The target is the PDZ domain of human Disks large homolog 1.

Target sequence: EITLERGNSGLGFSIAGGTDNPHIGDDSSIFITKIITGGAAAQDGRLRVNDCILRVNEVDVRDVTHSKAVEALKEAGSIVRLYVKRR

Starting antibody Fv, numbered sequentially along each chain: VH: QVQLVQSGAEVKKPGSSVKVSCKASGYTFTSYYMSWVRQAPGQGLEWIGGIATDNGKANYNAKFQGRVTITVDKSTTTAYMELSSLRSEDTAVYFCAREDSDFEGPAMDVWGQGTTVTVSS VL: DIQMTQSPSSLSASVGDRVTITCKASQSIIFHLAWYQQKPGKAPKFLIYAASKRASGVPDRFSGSGSGTDFTLTISSLQPEDFATYFCQQDLDDPYTFGQGTKLEIK

In silico complex, binder last:
């Protein structure tokens, strides 16, 4: 579990996946594709490319569409708790 | 209205420096990353570097490392790009562009009008 | 660096034609691909992000597709105002890189 404090520039990572966008053998997981230099995730240092996001604050994103995962991350507020699994 | 307004055209001699400004308005400046891109006459687009506007941490295309400095002034919502040791091949239009740093990847969704920099003896 | 290669470098087409421009990445960029339109003397205009999503205000005759390394921009019914140069850009990895451009001329 990783807790990030959202800076004004956002959390500083990108995601792929979702039930409508499986990329690896029907795996619909939401996973990190990029960690942006200078962003909150980079400064925290614990997230890595290919980590799977399982939950955002109170929202389960294990089995959701890509856009639902994006919505959960955008609506999470300034303190964002990410429950992640390393692949 | 989201807008990026850049400083005016510059004519420079080889070996000198240029500093281009990019004034942002119509949005929360520190919520977006800012990139600089150039385009030589009749050529394609080349990313120079970018900066996280909330903390001032810049990253650069290695091609320009050592010659470029990207900075921001949060109080005036202005980004700057300074390129030193100018050569004739640095003649180009220089653009600032706002990056939407949302979770589907940064895309340069708003661009400044461009600043022409001409390097000639 | 991830290299972006566009095809064709230029083409001519008539109003009403369906036009397809391709962009190939030197390695997988998943869906981290944007398309831009640039008219002479102007800044690039943002068209497509995440390979297939239209930016606000972009007509639905513009569509993007693809994932991994192979991407396409399609204009389903070419209009006179679509005369421009089109660029793809990967935004997965630094340095961000652009295709060399495709100049679309309308007859």
């Amino acid at each position: 579990e990783i807790t990030l404090e959202r800076g004004n520039s956002g959390l500083g990572f990108s995601i792929a996946g979702g039930t409508d966008n499986p990329h690896i053998g029907d795996d619909s997981s939401i996973f990190i594709t990029k960690i942006i230099t200078g962003g909150a995730a980079a400064q925290d240092g614990r997230l890595r490319v290919n980590d799977c996001i399982l939950r955002v604050n109170e929202v389960d994103v294990r089995d959701v569409t890509h856009s639902k995962a994006v919505e959960a991350l955008k609506e999470a507020g300034s303190i964002v708790r990410l429950y992640v699994k390393r692949r | 209205q989201v807008q990026l307004v850049q400083s005016g055209a510059e004519v420079k001699k080889p070996g000198s420096s240029v500093k281009v400004s990019c004034k942002a308005s119509g949005y929360t400046f520190t919520s977006y990353y800012m990139s600089w891109v150039r385009q030589a006459p009749g050529q394609g687009l080349e990313w120079i570097g970018g900066i996280a506007t909330d903390n001032g941490k810049a990253n650069y295309n290695a091609k320009f490392q050592g010659r470029v400095t990207i900075t921001v002034d949060k109080s005036t919502t202005t980004a700057y790009m300074e390129l030193s040791s100018l050569r004739s091949e640095d003649t180009a239009v220089y653009f600032c562009a706002r990056e939407d740093s949302d979770f589907e990847g940064p895309a340069m969704d708003v661009w400044g009008q461009g600043t022409t920099v001409t390097v000639s003896s | 660096d991830i290299q972006m290669t566009q095809s064709p470098s230029s083409l001519s087409a008539s109003v009403g034609d369906r036009v397809t421009i391709t962009c190939k990445a030197s390695q997988s960029i998943i869906f981290h691909l944007a398309w831009y339109q640039q008219k002479p003397g102007k800044a690039p205009k943002f068209l497509i992000y995440a390979a297939s999503k239209r930016a606000s205000g972009v007509p639905d005759r513009f569509s993007g597709s693809g994932s991994g390394t192979d991407f396409t921009l399609t204009i389903s019914s070419l209009q006179p105002e679509d005369f421009a140069t089109y660029f793809c850009q990967q935004d997965l990895d630094d340095p961000y890189t652009f295709g060399q451009g495709t100049k679309l001329e309308i007859k």

All structures and all shifts in binding described here are computed predictions, with no experiment to confirm them.

Q: Heavy S101, in CDR-H3, only grazes target S9, F13 and I36. What does the longer side chain of heavy S101Q do?

A: It is predicted to be neutral, so the starting design remains the running best. Glutamine rests against target I36, but heavy Y33 leaves that residue and heavy S31 loses its hydrogen bond to target N8. Gain and loss may cancel.

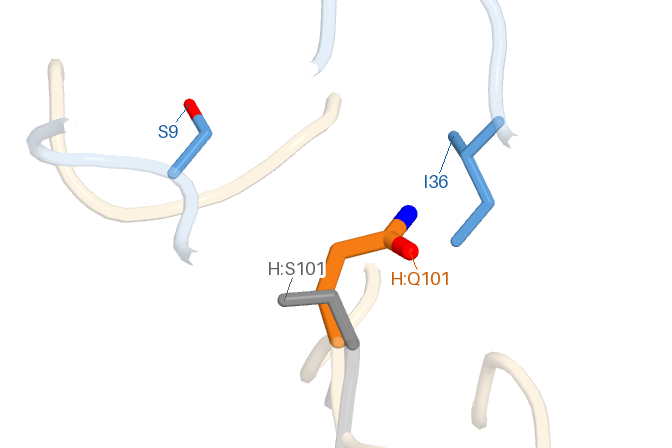
Heavy S101Q near target S9 and I36, with the old side chain gray, the new one orange and target residues blue. Throughout, dashed lines are the polar contacts of just the one model drawn; the description keeps to bonds found in a majority of the models.

Q: Heavy K57, in CDR-H2, lies against target loop residues T37 and G38. How does heavy K57R fare?

A: Predicted affinity holds about level, and lysine stays. Arginine keeps the contact with target G38 but not T37, and seems to offer this uncharged spot nothing new.

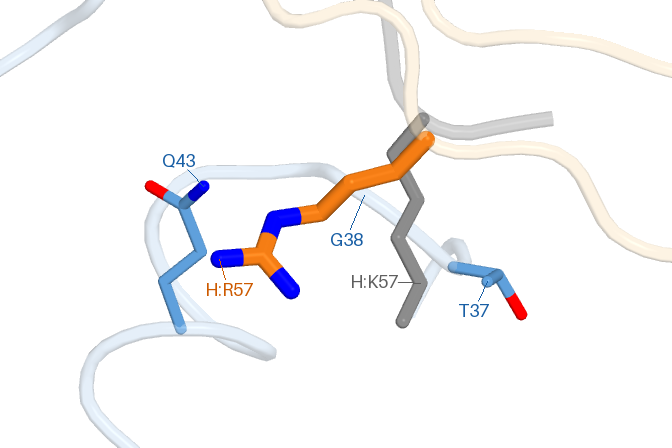
Heavy K57R beside target T37, G38 and Q43.

Q: Light Y96, in CDR-L3, leans on target K34. What follows from enlarging its ring with light Y96W?

A: The design ranks worse and is set aside. Tryptophan cannot be placed reliably, so crowding near target K34 is only a guess.

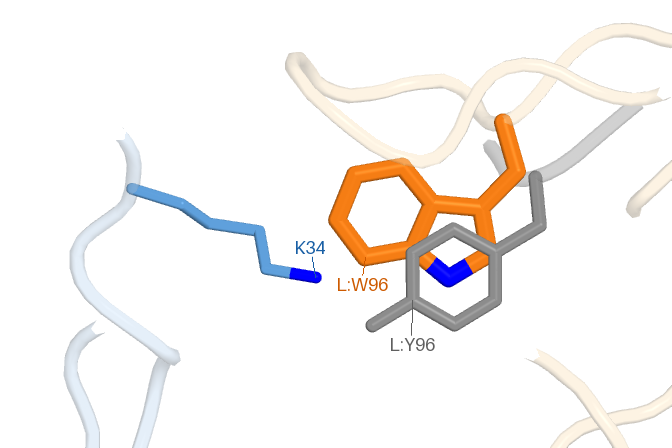
Light Y96W with target K34.

Q: Heavy S31, in CDR-H1, hydrogen-bonds to the backbone of target N8. Does heavy S31Q make a difference?

A: The mutation is predicted to be tolerated, without gain, and is not kept. Glutamine trades the hydrogen bond for side-chain packing against target N8, apparently an even exchange.

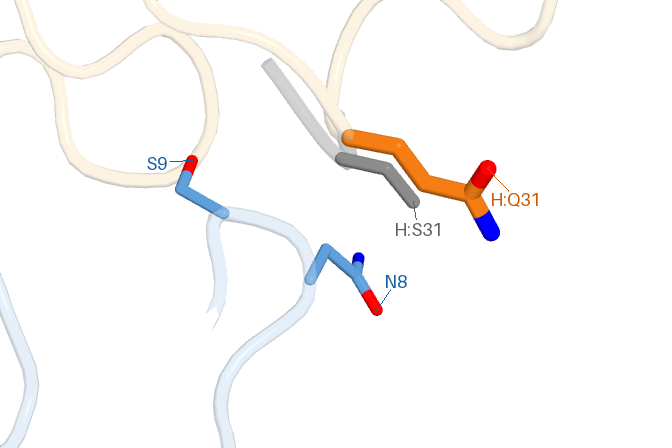
Heavy S31Q near target N8 and S9.

Q: Light F31, in CDR-L1, sets its ring against target A16 and H66. What happens with light F31I?

A: Predicted affinity rises, making this the running best. Isoleucine gives up those contacts and merely brushes target N21. The contacts do not explain the gain.

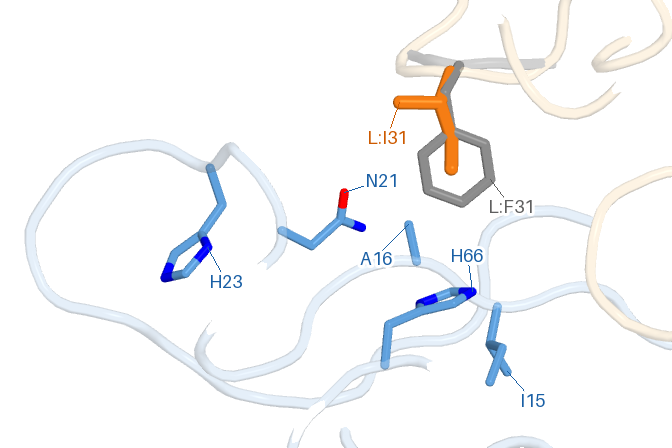
Light F31I among target A16, N21 and H66.

Q: Heavy S31 still bonds to the backbone of target N8. How does the hydrophobic mutation heavy S31L compare?

A: It ranks about the same, and serine stays. Leucine nestles against target N8 while their backbones form a hydrogen bond. With serine, glutamine and leucine performing alike, this position looks permissive.

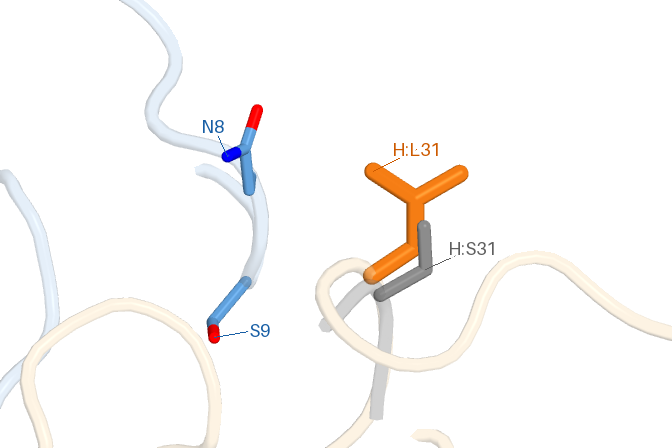
Heavy S31L near target N8 and S9.

Q: Heavy Y33, in CDR-H1, contacts target S9 and I36 and hydrogen-bonds to the backbone of target G39. What if heavy Y33G removes the side chain?

A: The modelled interaction gets weaker, so tyrosine is retained. No dependable structure emerges, but this design probably relies on the ring to hold the target loops.

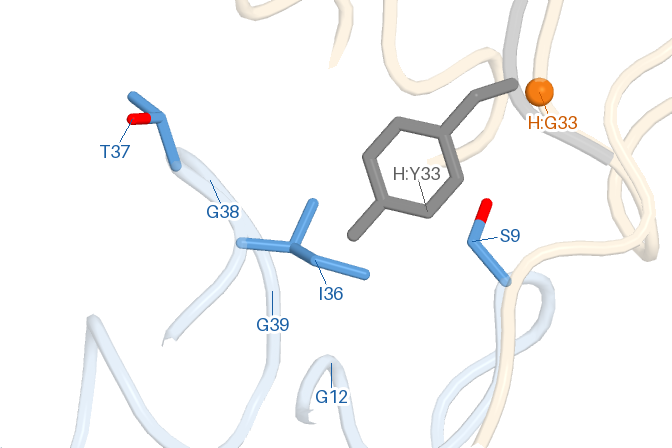
Heavy Y33G facing target S9, I36 and G39.

Q: This round combines heavy Y33V + heavy N55S + heavy A58T + light D93G. Heavy Y33 contacts target S9, I36 and G39. In CDR-H2, heavy N55 bonds to the backbone of target G38 and heavy A58 skims target T37. Light D93, in CDR-L3, just reaches target K34. What is the result?

A: The set is predicted to be deleterious and is dropped. Its geometry is uncertain. Losing the tyrosine ring or the asparagine's hydrogen bond could matter, but no single mutation can be blamed.

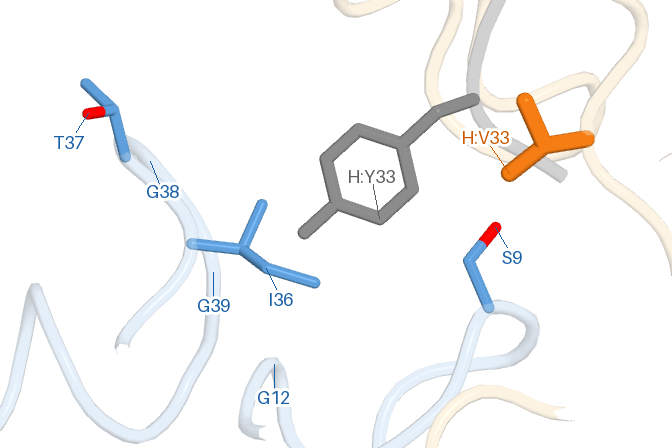
Heavy Y33V facing target S9, I36 and G39.

Q: Light L92, in CDR-L3, sits against target T33 and hydrogen-bonds through its backbone to target K34. How does light L92E do?

A: Predicted affinity falls, and leucine stays. There is no trustworthy model of the new contacts. Partly burying a charge beside target T33 may cost more than the nearby lysine repays.

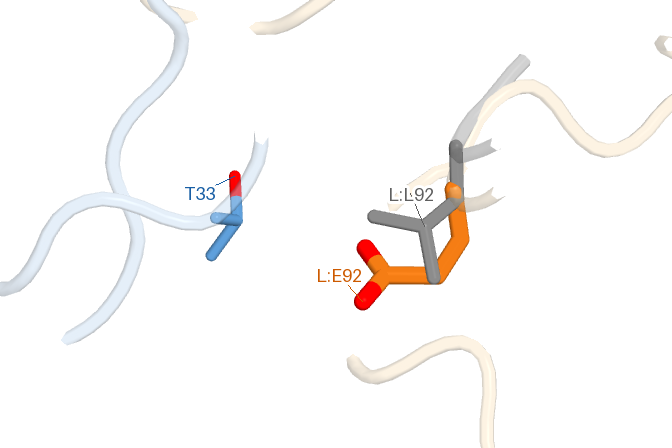
Light L92E beside target T33.

Q: What comes of heavy K57I + heavy S101Q + light I31H + light A55G? Beforehand, heavy K57 touches target G38, heavy S101 grazes target S9 and I36, and light I31 brushes target N21. Light A55, in CDR-L2, has no lasting contact.

A: The combination ranks better and becomes the running best. Heavy I57 meets target G38 and Q43, heavy Q101 reaches target I36, and light H31 lies on target A16. Light G55 stays unengaged, and light Y96 leaves target K34. Broader packing may explain the gain, but credit cannot be divided; heavy S101Q alone is predicted to be neutral in the starting design.

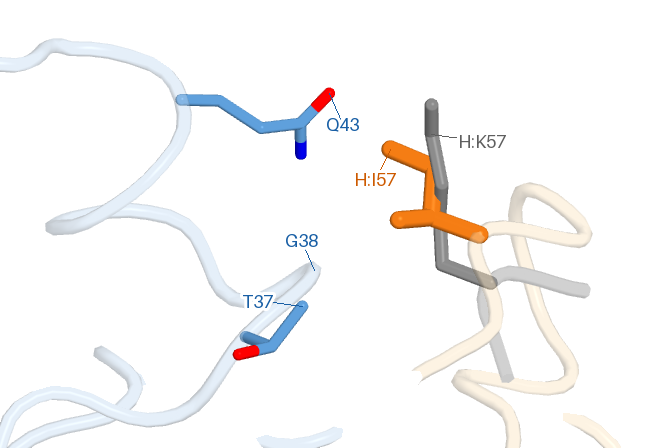
Heavy K57I beside target T37, G38 and Q43.

Q: Heavy D102, in CDR-H3, forms a salt bridge with target K74 and a backbone hydrogen bond to target S14. What does removing its charge with heavy D102T do?

A: The modelled interaction gets stronger, and the mutation is carried forward. The salt bridge goes while the backbone bond survives. Heavy G105 now also bonds to target S14, heavy P106 meets target K34, and heavy S31 bonds to target N8. Threonine may help the loop settle along the target strand.

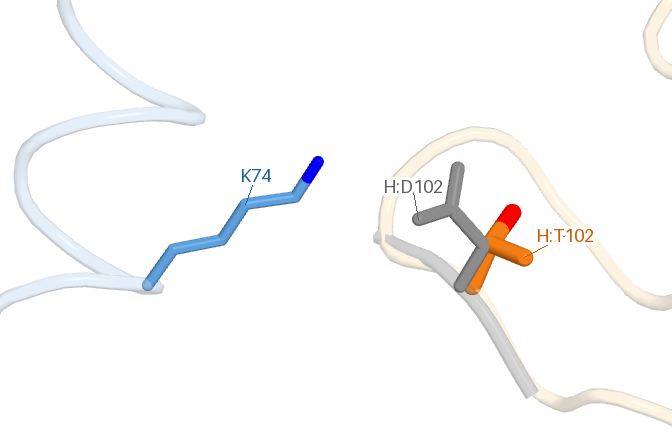
Heavy D102T with target K74.

Q: Heavy P106, in CDR-H3, now presses against target K34. How does heavy P106L fare?

A: It is predicted to be advantageous and joins the running best. Leucine itself hardly reaches target K34, but that lysine changes partners. It gains a hydrogen bond with heavy Q101 and a salt bridge with light D91, losing its bonds to light L92 and D94. Replacing the rigid proline may allow this rearrangement.

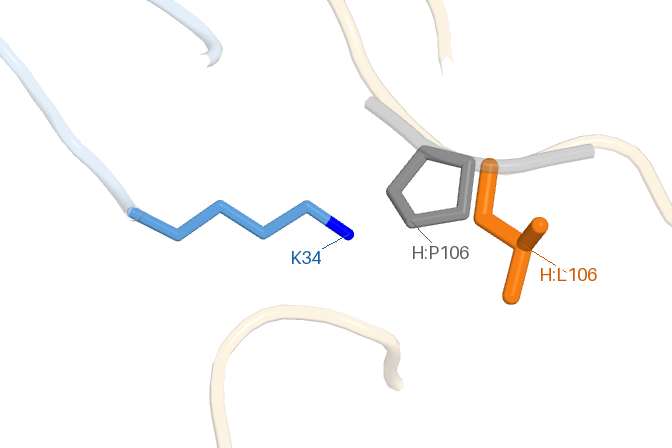
Heavy P106L with target K34.

Q: Light D91, in CDR-L3, holds target K34 by a salt bridge and a backbone hydrogen bond. What is the effect of light D91Y?

A: Predicted affinity falls sharply, so aspartate stays. Tyrosine makes only glancing contact with target K34, probably leaving its positive charge without a close counterpart. CDR-H2 also loses some packing against target G38 and Q43.

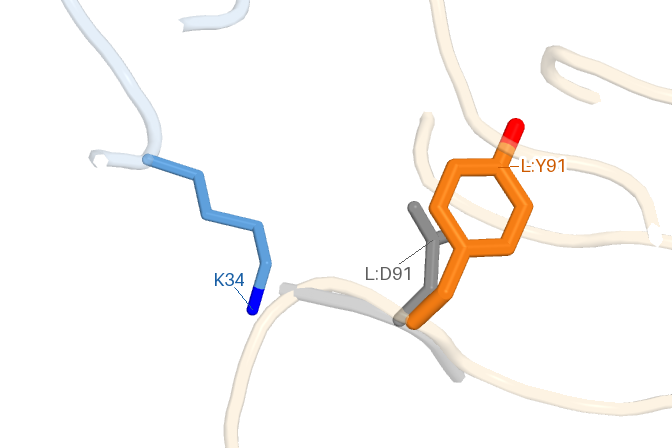
Light D91Y with target K34.

Q: Heavy Y33 now contacts target S9 and I36. What does heavy Y33G do in this background?

A: Here it is predicted to be neutral, and the running best is unchanged. Glycine makes no stable contact, while heavy T30 engages target N8. The ring may matter less than before because it has already lost its bond to target G39 and the intervening mutations provide support elsewhere.

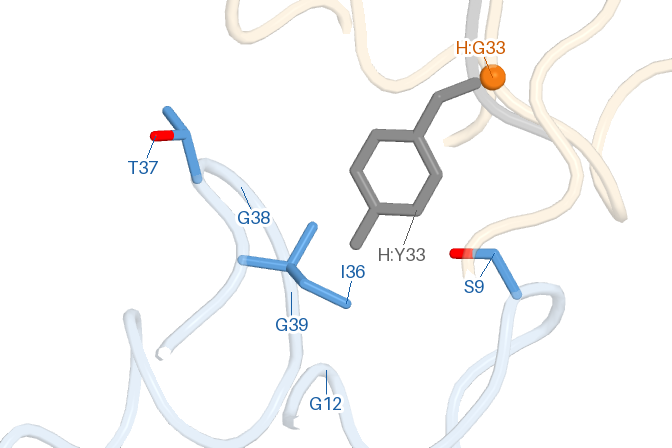
Heavy Y33G facing target S9, I36 and G39.

The overall best carries heavy K57I + S101Q + D102T + P106L and light F31H + A55G. It ranks far better than the start, with moderate confidence in its predicted interface.

Final sequence: VH: QVQLVQSGAEVKKPGSSVKVSCKASGYTFTSYYMSWVRQAPGQGLEWIGGIATDNGIANYNAKFQGRVTITVDKSTTTAYMELSSLRSEDTAVYFCAREDQTFEGLAMDVWGQGTTVTVSS VL: DIQMTQSPSSLSASVGDRVTITCKASQSIIHHLAWYQQKPGKAPKFLIYAASKRGSGVPDRFSGSGSGTDFTLTISSLQPEDFATYFCQQDLDDPYTFGQGTKLEIK

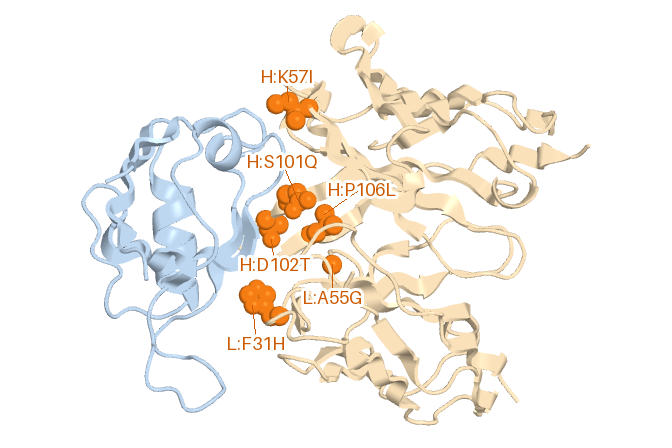
The final complex, with the target pale blue, the binder pale orange and side chains that differ from the start as orange spheres.

The predictions favor polar partners around target K34, especially an acid at light 91, accompanied by glutamine at heavy 101. They prefer threonine to aspartate at heavy 102 and leucine to proline at heavy 106. Beside target T33 they favor hydrophobic leucine at light 92. Isoleucine at heavy 57 and histidine at light 31 are supported only as part of a combination.

In the model, aromatic heavy F103 occupies the groove lined by target L11, F13, V70 and L73, while heavy E104 and light H32 hydrogen-bond to target H66 and T33 respectively. These look central, although no mutation tests them.

The predictions disfavor tyrosine at light 91, glutamate at light 92 and tryptophan at light 96. Tyrosine remains the safer choice at heavy 33, where the predicted cost of removing it depends on the rest of the binder.